# Substitutions in a minibinder against a Laccaria WD40 repeat-like protein

The target was a WD40 repeat-like protein from Laccaria, possibly a single domain of it.

Target sequence: MNATLPLYDCKLTLFRHTKPINVVKVSPDGRKLLSGADDGMLIIWNLEDGSEEQTISVAFNGPVTSAAWISVSQGTPNQAFTFGTADGNLFVYAYHTNYYDFAFSAVAHNGVIEDIAFDTYHKRLATAGNGCTKLWEIDEKCFPMDDEVELPAPDSHPLALERNADF

Starting binder: PAVRDDVRYELVEVEIEGRRRRVVRDAEGNLSPPRAPVVVDGLTVFGIINADGEPVIVVFEER

In silico complex, binder last:
């Protein structure tokens, strides 16, 4: 019944979310952590010291249910990230100067976005929700291009170029 | 900051019905199964609800 694990050290204990945590994702370079929870908060953490670098509230859209890091430019880890919410919205944030700035959102699924995966080789984002899988091609500016299919390799739709959006 | 240095957790492996599972154990022996586990290159990160009902992210590092 019992087992001894290899040597694992408890590095950090992070108390900030007020409702159950649904997703955690370590950045490609291991320096940052995304967390998303039922409290509608998406938090970016510094894994060196556990400090909260940025917090995004989407409580109106419900729980944060899925997330992924996005990097399409060579040598630029932690370039962008995406997350999905219980109401089916997909959000993309991209690094600009000193913080992640809003880049794009879309109604991706008619229901909870259950999973998001990014393929760094093909520069494609896959989102899953309500029995549907969608593929999104991402250009050099980390904006997904909307494609809708039940199965792989849909037609691509280019997205508008990223700029600092003033919304 | 959200970090609490006075709260420690252990990563343990338990066997339940022939299957090995990784869980978080507090100083009092309470077990918390992970809700959102992630393993990346020497880091293991869990979101849990602790024995007091609090959501917490626990980051483990392999030596």
């Amino acid at each position: 019944m019992n087992a001894t694990l290899p040597l694992y050290d408890c590095k950090l204990t992070l108390f900030r979310h007020t409702k159950p945590i649904n997703v955690v994702k370590v950045s490609p370079d291991g320096r940052k952590l995304l967390s998303g929870a039922d409290d509608g908060m998406l938090i970016i953490w510094n894994l060196e010291d556990g400090s909260e670098e940025q917090t995004i509230s989407v409580a109106f859209n419900g729980p944060v249910t899925s997330a992924a890091w996005i990097s399409v430019s060579q040598g630029t880890p932690n370039q962008a990230f995406t997350f999905g919410t219980a109401d089916g919205n997909l959000f993309v944030y991209a690094y600009h100067t000193n913080y992640y700035d809003f880049a794009f959102s879309a109604v991706a699924h008619n229901g909870v976005i259950e999973d998001i995966a990014f393929d760094t080789y093909h520069k494609r984002l896959a989102t899953a929700g309500n029995g549907c899988t969608k593929l999104w091609e991402i250009d050099e500016k980390c904006f997904p291009m909307d494609d809708e299919v039940e199965l792989p390799a849909p037609d691509s739709h280019p997205l508008a170029l990223e700029r600092n959006a003033d919304f | 900051p959200a970090v609490r240095d006075d709260v420690r957790y252990e990563l343990v492996e338990v066997e339940i019905e022939g299957r090995r599972r990784r869980v978080v154990r507090d100083a009092e022996g309470n077990l918390s199964p992970p809700r959102a586990p992630v393993v990346v290159d020497g880091l293991t990160v869990f979101g849990i609800i602790n024995a007091d009902g609090e959501p917490v992210i626990v980051v483990f590092e392999e030596r």

All structures and binding changes here were computed, not measured, and reflect how a prediction model judged each variant's interface.

## 1. R8K

R8K left the modelled interface essentially unchanged. This binder loop arginine had no stable contact with the target, and lysine, also long and positively charged, only grazed target C10. The starting design remained the parent.

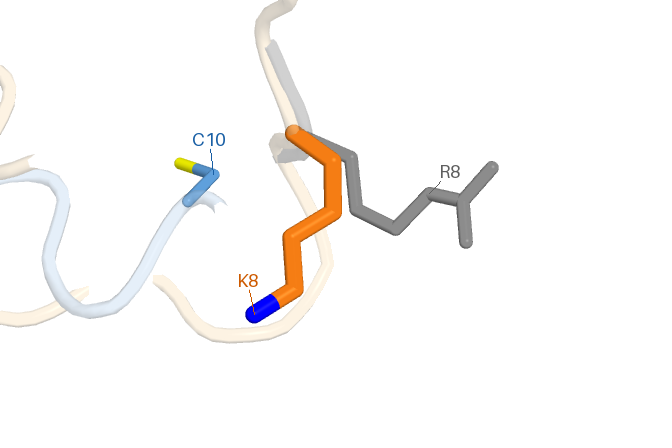
R8K near target C10, with the old side chain in gray, the new one in orange and the target in blue. Here and below, any dashes link polar atoms that lie close in one sampled model; a bond that most other predictions lack is treated as absent in the text.

## 2. P55A

The predicted effect of P55A was neutral, and it was not kept. In the binder's sixth strand, proline lay against target H17, T18, K19 and I21. The smaller alanine retained H17 and I21, suggesting that the other contacts were dispensable.

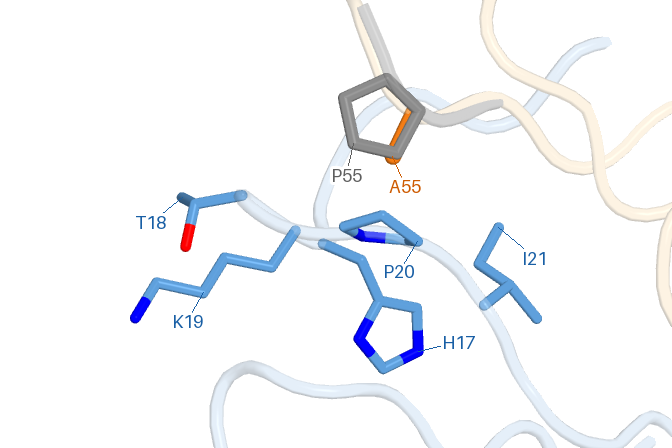
P55A beside the target loop from H17 to I21.

## 3. E10D

Mutant E10D was level with the parent. The substitution shortened an acidic side chain in the binder's first strand, and neither version touched the target consistently.

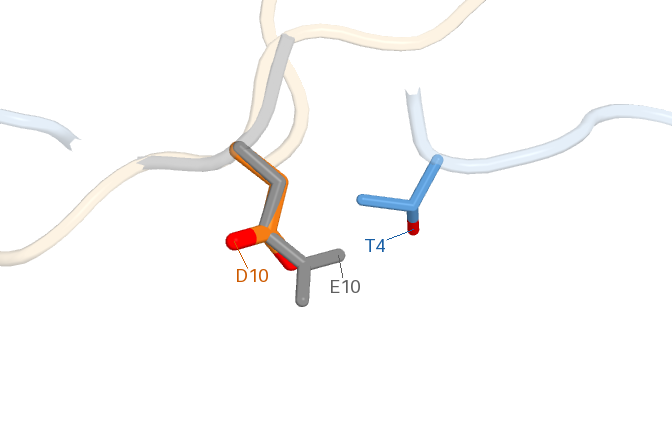
E10D with target T4.

## 4. E54I

E54I made no real difference to the modelled interface. Glutamate and isoleucine both rested on target F15 from the binder's sixth strand, so a more hydrophobic partner for that ring offered no apparent advantage.

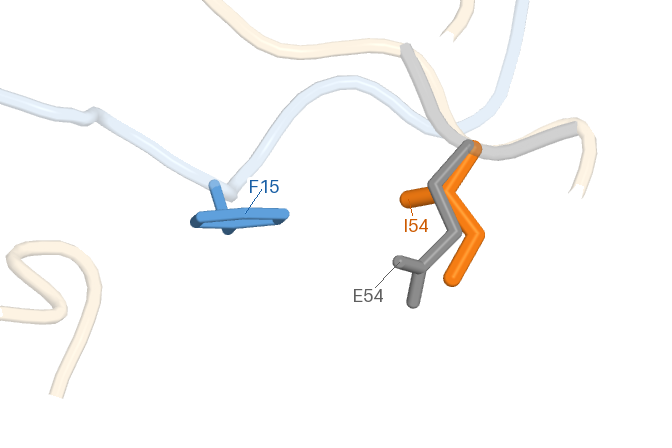
E54I next to target F15.

## 5. E61A

With E61A, the prediction held steady. Alanine preserved this sixth-strand residue's backbone hydrogen bond to target D9 and its contact with target K11. Elsewhere, binder R35 lost its hydrogen bonds to target I21 and N22 at no evident cost.

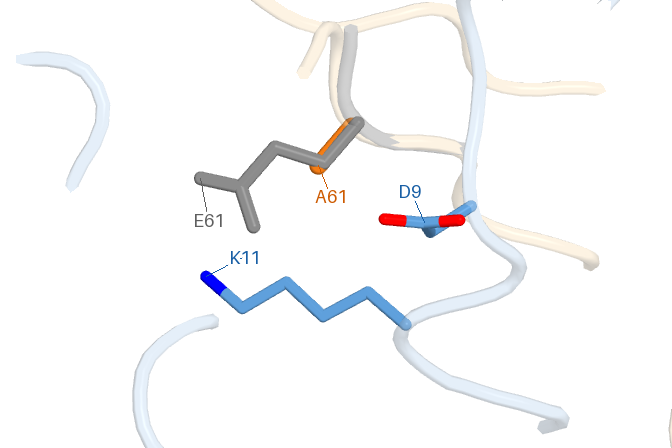
E61A with target D9 and K11.

## 6. E61K

Reversing the charge with E61K also had a neutral predicted effect. Lysine lost contact with the like-charged target K11 but kept the backbone bond to target D9. That bond, which needs no particular side chain, may explain why both replacements were tolerated. E61 stayed.

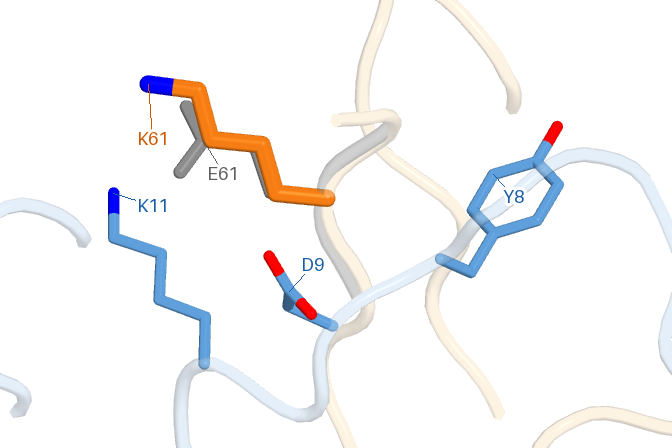
E61K with target Y8, D9 and K11.

## 7. V12I/E17D/V40A

Together, V12I/E17D/V40A neither improved nor weakened the modelled interface, and none was kept. Binder position 12, in the first strand, lost a marginal contact with target L5, while loop position 17 remained out of contact. In the fourth strand, alanine still reached target V26, as valine had.

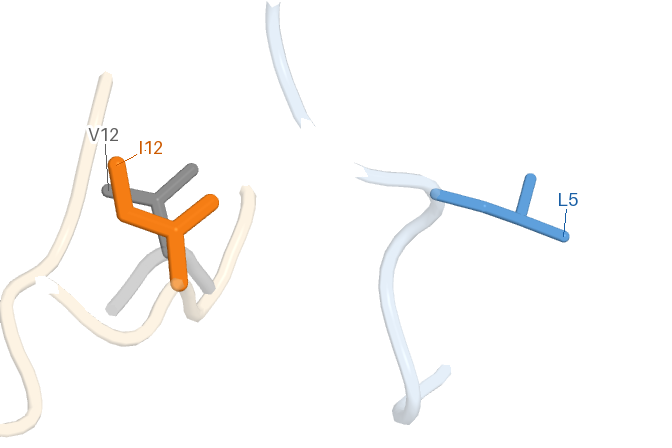
V12I near target L5.

## 8. R35Y/V58A/F60Q

The modelled interface deteriorated sharply with R35Y/V58A/F60Q, which was discarded. In the binder's fourth strand, tyrosine kept arginine's packing against target P20 and I21 but not its hydrogen bonds to I21 and N22. In the sixth, A58 retained only a glancing contact with target L12, and Q60 touched target Y8 but no longer C10. Binder L11 also came away from target L5 and Y8.

Mutant 5 had lost the same R35 bonds harmlessly, so reduced hydrophobic packing is a plausible cause, though no single substitution can be blamed.

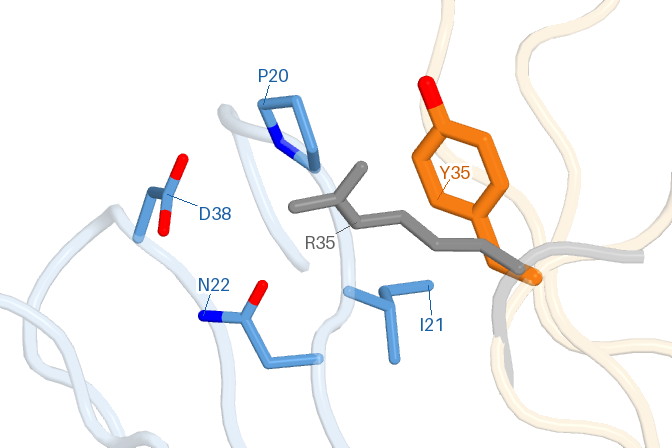
R35Y with target P20, I21, N22 and D38.

## 9. E62Q

E62Q had no appreciable predicted effect. Glutamine lay against target Y8 just as this sixth-strand glutamate had, suggesting that the contact did not need a negative charge.

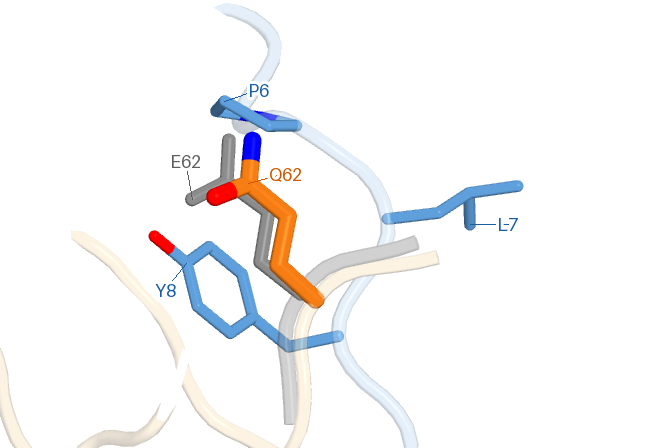
E62Q beside target P6, L7 and Y8.

## 10. R63Q

The modelled interface was about the same after R63Q. The binder's last residue gave up its salt bridge with target D9, but kept its packing on L7 and D9 and its backbone hydrogen bond to L7. The charge pair apparently added little.

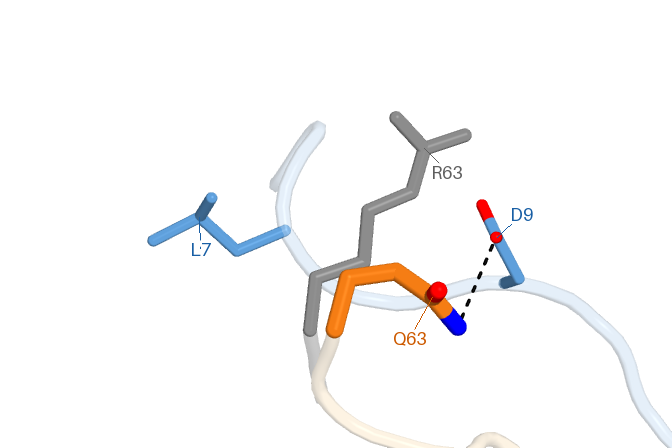
R63Q with target L7 and D9.

## 11. I57V

For I57V, the predicted effect was negligible. One carbon smaller, this sixth-strand side chain no longer reached target L33 or W45. Its backbone bond to target L14 and its packing on L14 and I21 survived, which seemed to be enough. The starting design was still the parent.

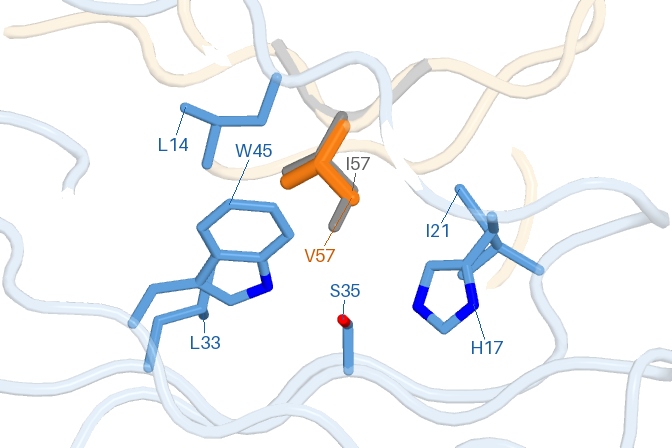
I57V among target L14, H17, I21, L33, S35 and W45.

## 12. T44V

T44V improved the modelled interface and became the parent. Threonine in the binder's fifth strand had only brushed target Y8, whereas valine packed against it. Swapping a hydroxyl for a methyl probably suited the aromatic ring. Binder E61 also gained a salt bridge with target K11, while binder E13 lost its backbone bond to target A3.

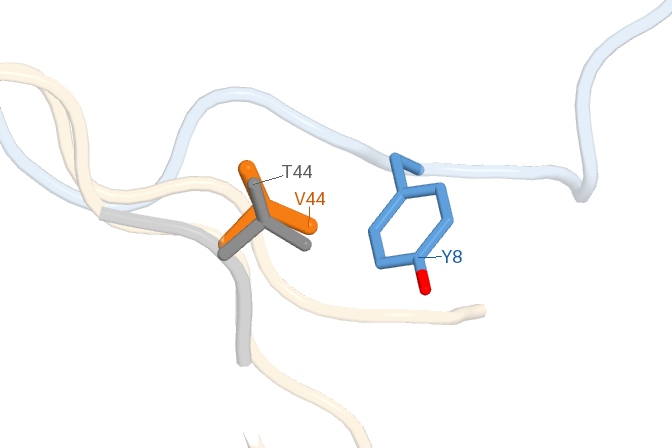
T44V beside target Y8.

## 13. A2D/V3S/R4K

The predicted effect of A2D/V3S/R4K was negative, so the T44V parent stood. In the binder's N-terminal loop, A2 had made a backbone hydrogen bond to target F15 and touched W45, while V3 had touched target G50. Neither replacement made a lasting contact. K4 still lay against target F15 but lacked arginine's hydrogen bonds to T13. The loop seems to have lost its hold, though the individual contributions cannot be separated.

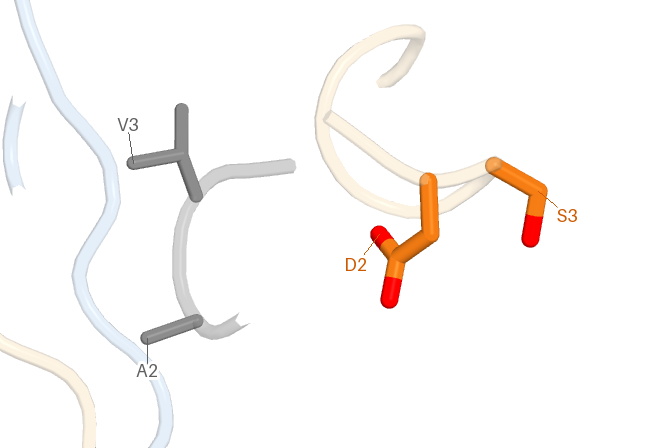
A2D and V3S, with the old binder laid onto the new pose and no target residue close enough to be drawn.

## 14. A2I

With A2I, the modelled interface deteriorated, and the parent kept its alanine. Isoleucine preserved the backbone bond to target F15 but packed against F15 and R16 instead of W45. Binder A36 also lost contact with target I21 and V24. Both mutants that replaced A2 lost the W45 contact, hinting that a small side chain fitted best here.

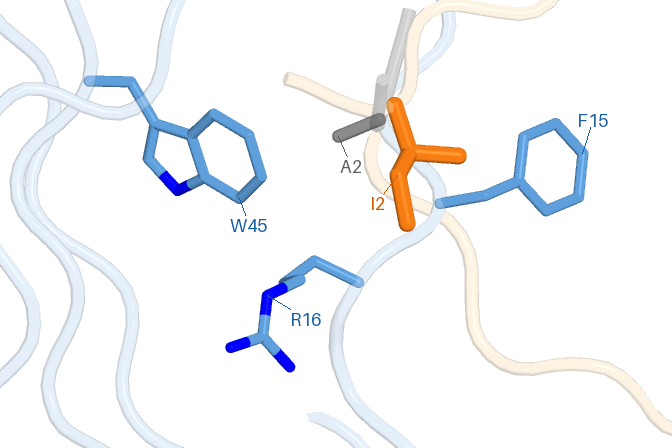
A2I with target F15, R16 and W45.

## 15. V3N

V3N had a positive predicted effect and joined T44V in the parent. Valine in this binder loop had rested on target G50. Asparagine instead hydrogen-bonded to the backbone of target T13 and packed against L14. Its amide may have secured the loop to the target strand, a contact that the shorter serine in mutant 13 had not made.

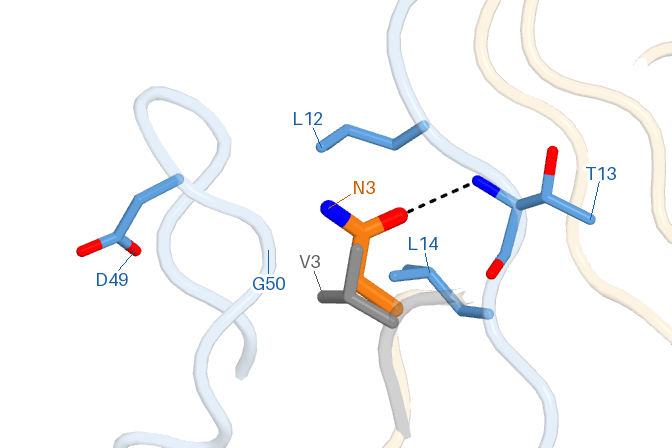
V3N with target L12, T13, L14, D49 and G50.

## 16. L11F

The modelled interface deteriorated with L11F, which was dropped. Phenylalanine in the binder's first strand kept leucine's contact with target Y8 and added target F167, while binder R35 lost its packing on target P20. The larger ring may have shifted the fit, but the contacts do not clearly explain the result.

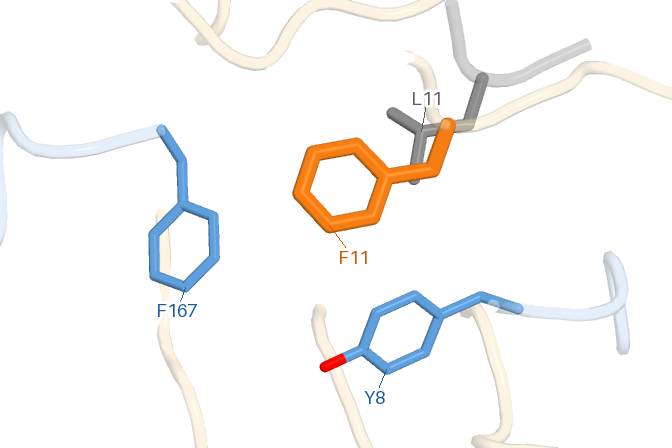
L11F with target Y8 and F167.

## 17. R8K/V38E/E62R

R8K/V38E/E62R improved the modelled interface, and all three substitutions were carried forward. In the binder's fourth strand, E38 kept valine's contacts with target V24 and V26, added K25 and hydrogen-bonded to the V26 backbone. Binder K8 now packed against target C10, and R62 lay on target Y8 as glutamate had. Binder P37 also gained a contact with target F167.

The new hydrogen bond is an appealing explanation, particularly as R8K had been neutral in the starting design, but V38E was never tested alone.

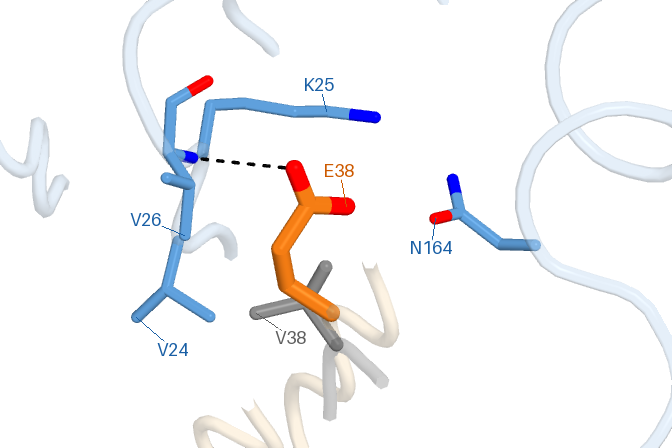
V38E with target V24, K25, V26 and N164.

## The resulting design

The best design carried V3N/R8K/V38E/T44V/E62R. Its modelled interface was far better than the starting one and was predicted with confidence.

Final binder: PANRDDVKYELVEVEIEGRRRRVVRDAEGNLSPPRAPEVVDGLVVFGIINADGEPVIVVFERR

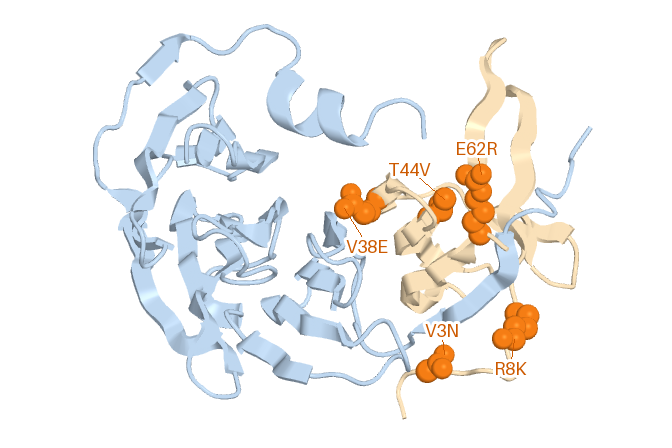
The final complex, with the target in pale blue, the binder in pale orange and the side chains that differ from the start as orange spheres.

## What this target wants from a binder

The predictions favor a binder that pairs with the target's backbone between L7 and F15, through binder positions 57, 59, 61 and 63 and N-terminal positions 2 and 4. Side chains at 61 and 63 were forgiving, and position 57 accepted either isoleucine or valine.

Around that pairing, they favor nonpolar packing on target Y8, with valine at binder position 44. Leucine at 11 and phenylalanine at 60 also touched that ring and appear worth keeping. Polar side chains seem most useful where they reach the target's backbone: asparagine at binder position 3 to T13 and, less certainly, glutamate at 38 to V26.

The predictions argue against enlarging binder A2 to isoleucine or L11 to phenylalanine, even though each made new contacts. They also disfavor the combination A2D/V3S/R4K and, most strongly, R35Y/V58A/F60Q.